# Interface mutations in a minibinder against a bacterial four-helix bundle

The target was a bacterial four-helix bundle protein, or possibly one domain of it. Its modelled binding site comprised helical surfaces and loop residues near both ends of the chain.

Target sequence: MPKITAFEELTCWKEARTLVKKIYSATHESPFSKDFGLRDQIQRASVSVMTNISEGFSRYHRKESVRFFDFSQSSAAEVKSLLYVAEDLGYLSNEKAKELREQATSCQRLVLGLIKHFNKQ

The binder was a 64-residue miniprotein that initially could not be placed reliably on the target.

Starting sequence: MTEDEAFNKAMEVYDKLVAAGKDSPEDVVNAIKAIAKEAGIDDKELLKDFRMAQYQAKQYYPPD

Predicted complex (target, then binder):
Amino acid sequence: MPKITAFEELTCWKEARTLVKKIYSATHESPFSKDFGLRDQIQRASVSVMTNISEGFSRYHRKESVRFFDFSQSSAAEVKSLLYVAEDLGYLSNEKAKELREQATSCQRLVLGLIKHFNKQ
Amino acid sequence: MTEDEAFNKAMEVYDKLVAAGKDSPEDVVNAIKAIAKEAGIDDKELLKDFRMAQYQAKQYYPPD
């Protein structure tokens, strides 16, 4: 199998990119779009999931990579928590909130797999 | 046990099976199904998530 040589090839990065797209789409809809505080917070957390994967991939030392991957999985947890707030406020249907939490969980689990892998080496 | 704890346990149990030389595909699948049953979650979903994480990890060579 060819080894991964760019962060764009990582499944977790691709899943995080999809999460970001879905979060921005959901937060663009009224009335969610008018809650500037919550919208801004969940958008930033979703972007952090993606960017921290890129940062972790780019490090020369595995402990640094693990630290960034850990920030990524924590940001995914933050997105999942904020989606409960959006759901409770009626900004998202139960179905949509569940879909988005599942996307964030997929990202999180893939990143946790990388952390485990890096810590073994 | 939460779904997140089940996933972390699946990764830990896999490492123990590998270390013991008992990581046949059947043994791995059975161990993950037992964890899913204990957690009360779908074993097919846990197995899928585990396999995806393992596949990605095996293609990535960490730095020193």

All structures and binding effects described here were computed, not measured. Each design was made from, and compared with, the best design so far, and its mutations were carried forward only where stated.

## Helices 1 and 3 and the binder's tail

Design 1, D49E/P63E, ranked lower than the starting sequence. It lengthened an acidic side chain in helix 3 and replaced a proline in the C-terminal tail with another acid. Neither sequence had a dependable binding geometry, so contacts could not explain the difference.

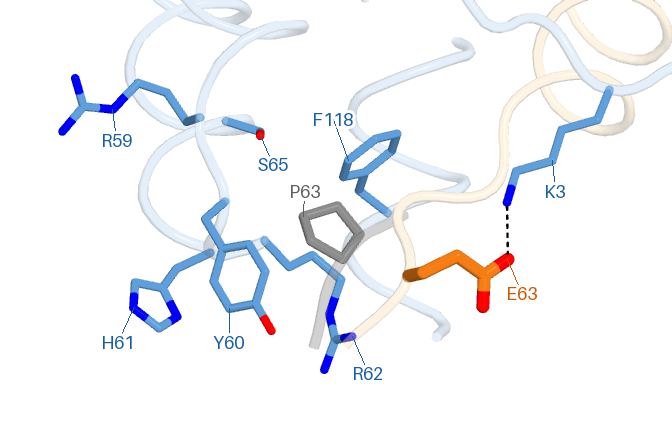
P63E is shown near target Lys3, His61, Arg62 and Phe118, with the old side chain gray, the new one orange and target residues blue. Only one of the repeated predictions is pictured each time, with dashes for its possible hydrogen bonds; the text counts only contacts that most of the models share.

Design 2, M11L/D49E, ranked higher and became the best design so far. A defined interface appeared, in which binder Leu11 in helix 1 lay against target Lys116 and binder Glu49 formed a salt bridge with target Arg109. Glutamate's extra reach may have helped, while leucine suits the nonpolar stem of lysine, but neither mutation was tested alone.

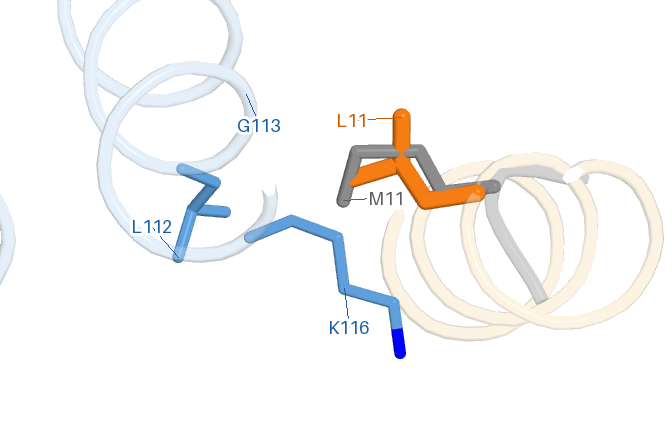
M11L is shown with target Leu112, Gly113 and Lys116.

Design 3, Q56W/D64Q, was predicted to be severely damaging. Binder Gln56 in helix 3 had nestled among target Leu10, Cys12 and Leu114, hydrogen bonding to the backbone of target Thr11, Cys12 and Leu110. Bulky tryptophan probably could not reproduce that network, and the complex became uncertain. Binder Asp64 had bonded to target Arg62 through its backbone, making that side chain a less obvious cause.

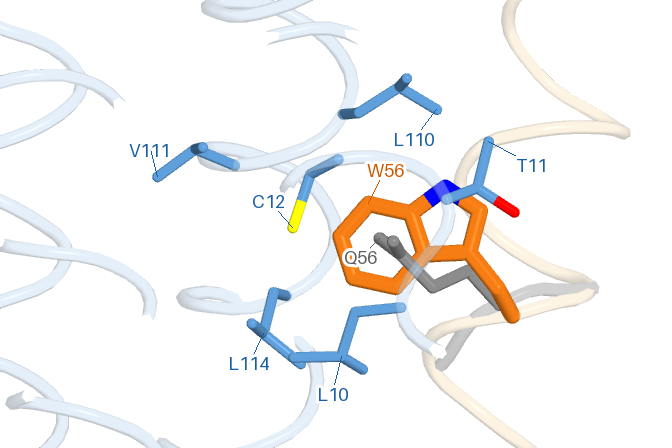
Q56W is shown among target Leu10, Thr11, Cys12, Leu110 and Leu114.

With F7Q/A57Q/Y60M/P63H, design 4 was far inferior by the score. Binder Tyr60 had occupied a hydrophobic cluster of target Leu10, Phe57, Phe69, Leu114 and Phe118, which flexible methionine may fill less well. Binder Phe7, Ala57 and Pro63 had met target Arg109, His117 and the region around Arg62, respectively. No reliable placement remained, and the four effects could not be separated.

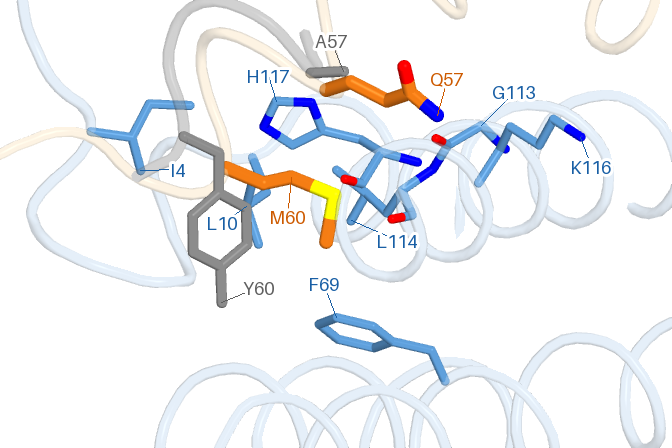
Y60M and A57Q are overlaid on the earlier pose, near target Leu10, Phe69, Leu114 and His117.

## The target's basic patch and neighboring surfaces

Design 5, D4T/F7I, ranked far lower. In helix 1, binder Asp4 had formed salt bridges with target Lys80 and Arg109, and binder Phe7 had rested against the same arginine. Removing both a negative charge and an aromatic ring, each a good partner for arginine, may explain why the binder no longer docked convincingly.

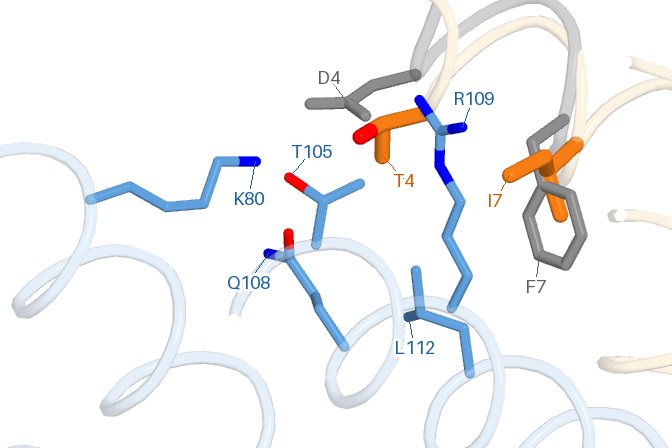
D4T and F7I are overlaid on the earlier pose, near target Lys80, Arg109 and Leu112.

The D4N/E12K pair in design 6 was predicted to be damaging. Asparagine kept the approximate shape of binder Asp4 but not its charge, and binder Glu12, which had grazed target Lys116, became positive. The placement was again unresolved, consistent with a preference for acids opposite this basic surface.

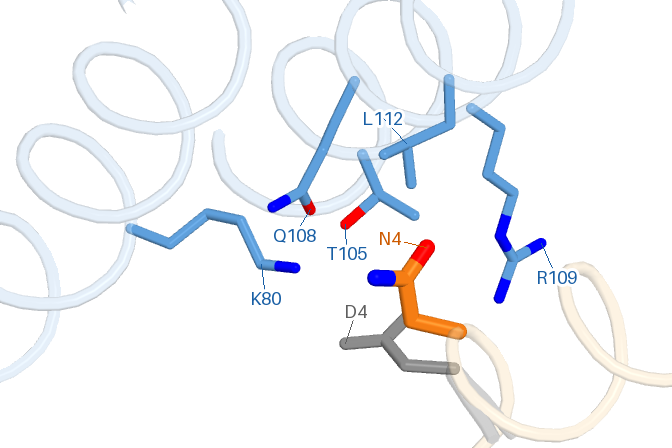
D4N is shown with target Lys80, Thr105 and Arg109.

Design 7 carried F7Q/M52I/A53Q/P62F and was markedly inferior by the score. Binder Met52 and Ala53 in helix 3 had only brushed target Leu110, while binder Pro62 had lain against target Arg62, His117 and Phe118. Loss of the binder's Phe7 ring or crowding at position 53 could have contributed, but there was no trustworthy complex to inspect.

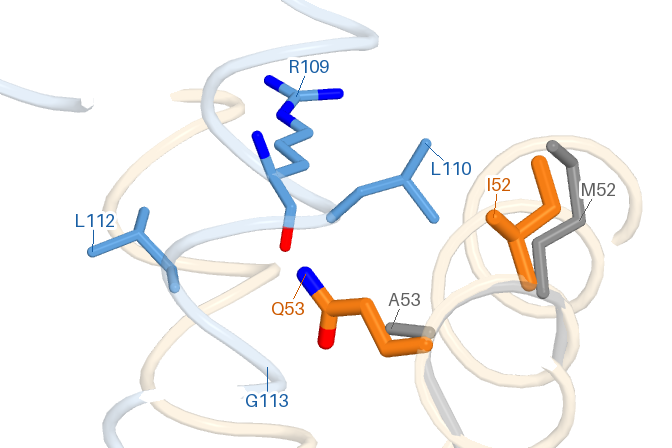
M52I and A53Q are overlaid on the earlier pose, near target Arg109, Leu110 and Gly113.

Design 8, L11A/A57L, ranked lower. It shortened the binder side chain touching target Lys116 and enlarged binder Ala57, which had sat against target His117 and hydrogen bonded to it through the backbone. A gap at one site and crowding at the other were plausible, although the new geometry was undetermined.

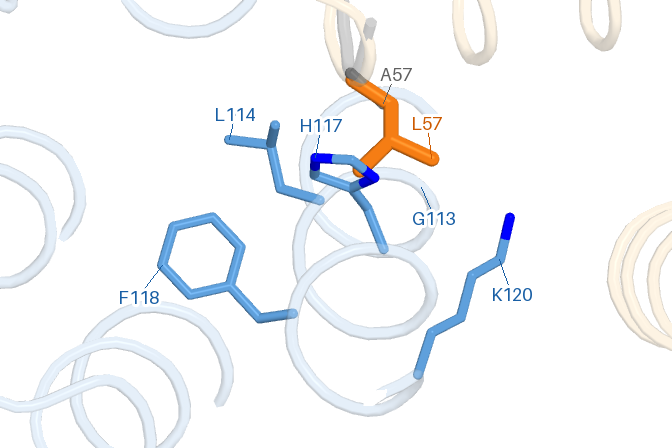
A57L is overlaid on the earlier pose, near target Gly113, Leu114 and His117.

## The target's N terminus and the Lys116 region

In design 9, F7Q/D15P/A57L/Q59R was predicted to be strongly damaging. Binder Asp15 had formed salt bridges with target Lys116 and Lys120, and binder Gln59 in helix 3 had contacted target Met1 and Ile4. No clear binding mode survived. Proline may have disrupted helix 1, but F7Q and A57L had also appeared in earlier unfavorable combinations.

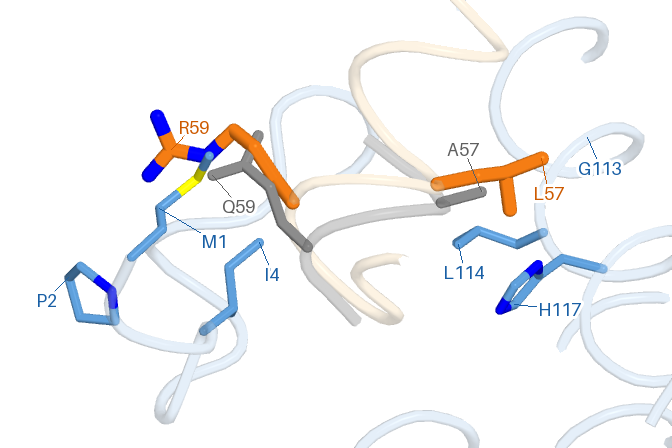
Q59R and A57L are shown with target Met1, Ile4, Leu114 and His117.

Design 10, F7N/L11P/D15S/Q59A, ranked much lower. Three helix 1 side chains that had engaged target Arg109, Lys116 and Lys120 were replaced, one by helix-breaking proline, and alanine offered less surface to target Met1 and Ile4. Any of these changes might account for the loss of a defined interface.

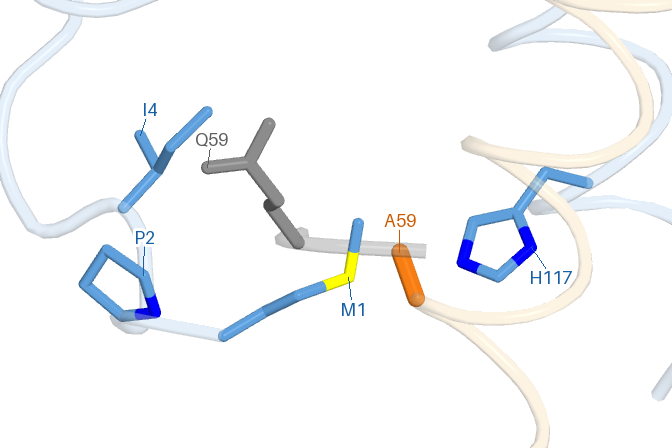
Q59A is overlaid on the earlier pose, near target Met1, Pro2 and Ile4.

Design 11, E12D/Q59R, was superior by the score, and both mutations were kept. Binder Asp12 turned a marginal contact with target Lys116 into a salt bridge. Binder Arg59 retained glutamine's contacts, including a backbone-to-backbone hydrogen bond with target Ile4, and added a bond to the backbone of target Pro2. Either gain may have outweighed the loss of the bridge between binder Asp4 and target Lys80.

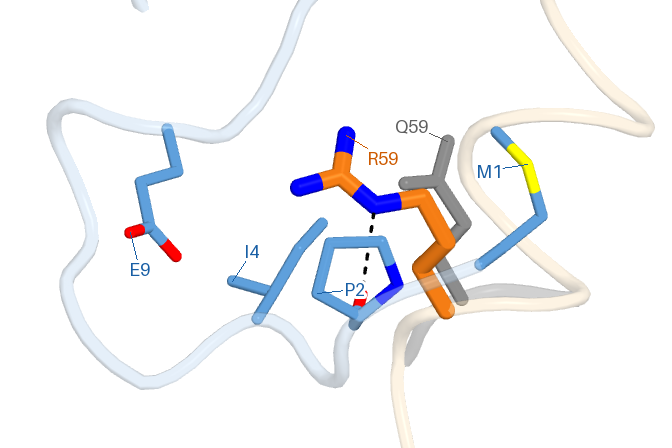
Q59R is shown with target Met1, Pro2, Ile4 and Glu9.

The N8E/A19R mutations of design 12 were predicted to be advantageous and were carried forward. Binder Asn8 had lacked a consistent partner, whereas Glu8 touched target Leu112 and formed a salt bridge with target Lys116. Binder Asp15 lost its own bridge to that lysine, and binder Asp4 regained target Lys80. Neither residue at binder position 19 made a persistent contact, so the new acid seemed the likelier contributor.

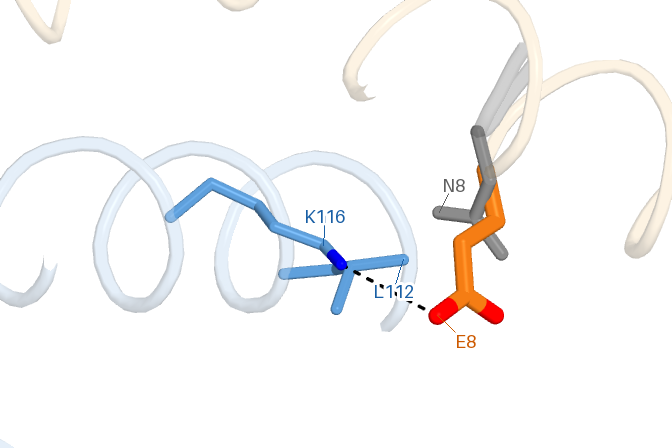
N8E is shown with target Leu112 and Lys116.

## The target's terminal loops and the end of helix 3

Design 13, D15G/K22R/P62G/P63E, ranked far higher and became the best design so far. The binder's two tail prolines had lain against target Arg62 and Phe118, whereas Gly62 and Glu63 only skimmed target Lys3 and Met1. Binder Gly15 gave up a salt bridge with target Lys120, and loop position 22 still had no regular partner. Meanwhile, binder Val18 and Arg19 gained contact with target Phe118, and binder Leu11 with target Gly113. Releasing the tail and shrinking position 15 may have let that phenylalanine settle against helix 1, although no mutation was isolated.

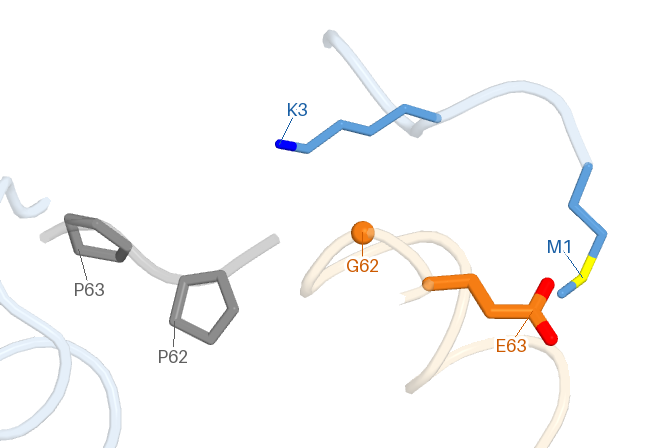
P63E and P62G are shown near target Met1 and Lys3, with the old binder overlaid on the new pose.

Design 14, Y55R/Y60Q/Y61F/E63H, was far inferior by the score. Polar glutamine replaced binder Tyr60 in the hydrophobic cluster, and phenylalanine removed the hydroxyl of binder Tyr61, which had hydrogen bonded to target Arg62 and the backbone of target Leu114. Binder Tyr55 and, faintly, Glu63 had touched target Met1. The complex could no longer be modelled reliably, with positions 60 and 61 plausible but unproven causes.

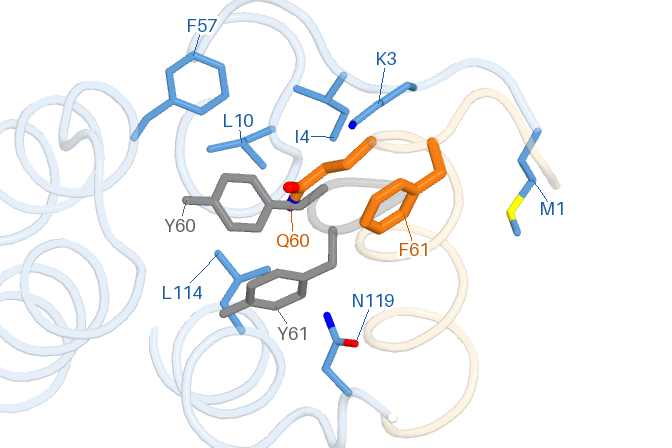
Y61F and Y60Q are overlaid on the earlier pose, near target Leu10, Phe57 and Leu114.

With Y55W/R59W, design 15 ranked lower. Binder Trp55 lost tyrosine's contact with target Met1. Binder Arg59 had by then acquired a salt bridge with target Glu9; Trp59 still touched that residue but lost the bridge and the backbone pairing with target Ile4. Binder Val18 and Arg19 also parted from target Phe118, suggesting that the large rings disturbed the wider interface.

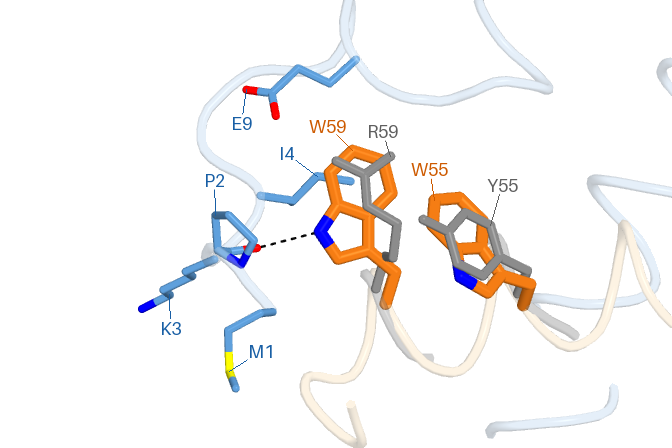
R59W and Y55W are shown with target Met1, Pro2, Ile4 and Glu9.

In design 16, R19F/A53I/Y55L/D64T was predicted to be highly damaging. Binder Phe19 lost arginine's contact with target Phe118, while binder Ile53 reached target Gly113 as well as Leu110. Binder Leu55 still met target Met1, and position 64 remained unengaged. Although binder Tyr14 gained contacts, salt bridges from binder Asp4 to target Lys80 and binder Glu8 to target Lys116 disappeared. Added bulk at position 53 may have shifted the helices.

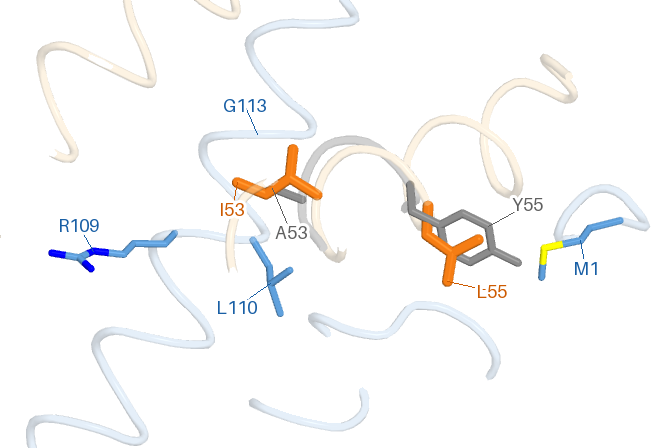
A53I and Y55L are shown with target Met1, Arg109, Leu110 and Gly113.

Design 17, R19K/R59Q, ranked about the same and was not adopted. Binder Lys19 preserved the contact with target Phe118. Binder Gln59 still touched target Ile4 but lost arginine's polar bonds, while binder Glu63 gained a hydrogen bond to target Asn119. Arginine thus appeared dispensable at both positions, although compensating effects could not be excluded.

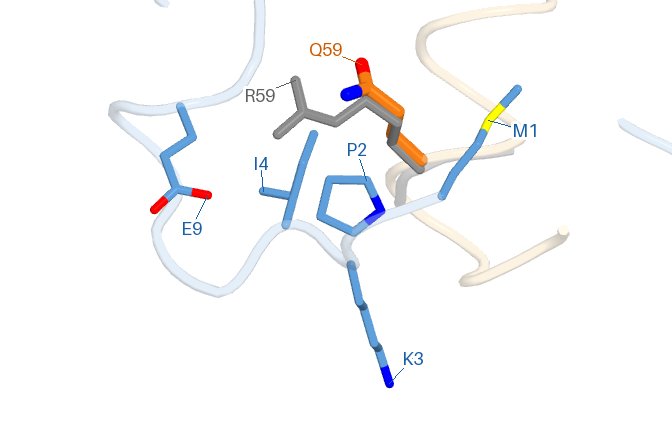
R59Q is shown with target Met1, Pro2, Ile4 and Glu9.

## The whole interface

Design 13 was the best overall. It carried N8E/M11L/E12D/D15G/A19R/K22R/D49E/Q59R/P62G/P63E, ranked far higher than the start and had a confidently predicted interface.

Final sequence: MTEDEAFEKALDVYGKLVRAGRDSPEDVVNAIKAIAKEAGIDDKELLKEFRMAQYQAKRYYGED

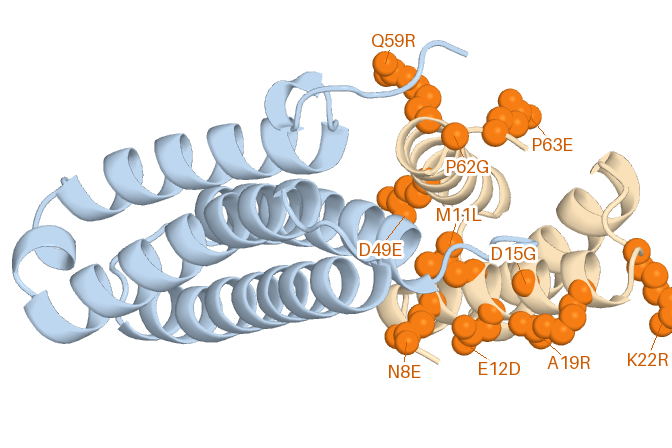
The final complex is shown with the target pale blue, the binder pale orange and side chains that differ from the start as orange spheres.

Because every design combined mutations, preferences at single positions remained inferences. The predictions favored acidic binder residues opposite the target's basic patch: Asp4 for target Lys80 and Arg109, Glu49 for target Arg109, and Glu8 and Asp12 for target Lys116. Alongside these, they favored nonpolar packing from binder Phe7 and Leu11, with Val18 and a long basic residue at position 19 against target Phe118.

On helix 3, the predictions favored binder Gln56 for hydrogen bonds to the target backbone, Tyr60 for the hydrophobic cluster, and Tyr61 for target Arg62 and Leu114. Small residues were preferred at binder positions 53 and 57, arginine or glutamine was tolerated at 59, and the tail did not need to grip the target. Changes to avoid, on this computed evidence, were proline within helix 1, loss of the acid at binder position 4 or the rings at 7 and 60, added bulk at 53, 56 or 57, and paired tryptophans facing the target's N terminus.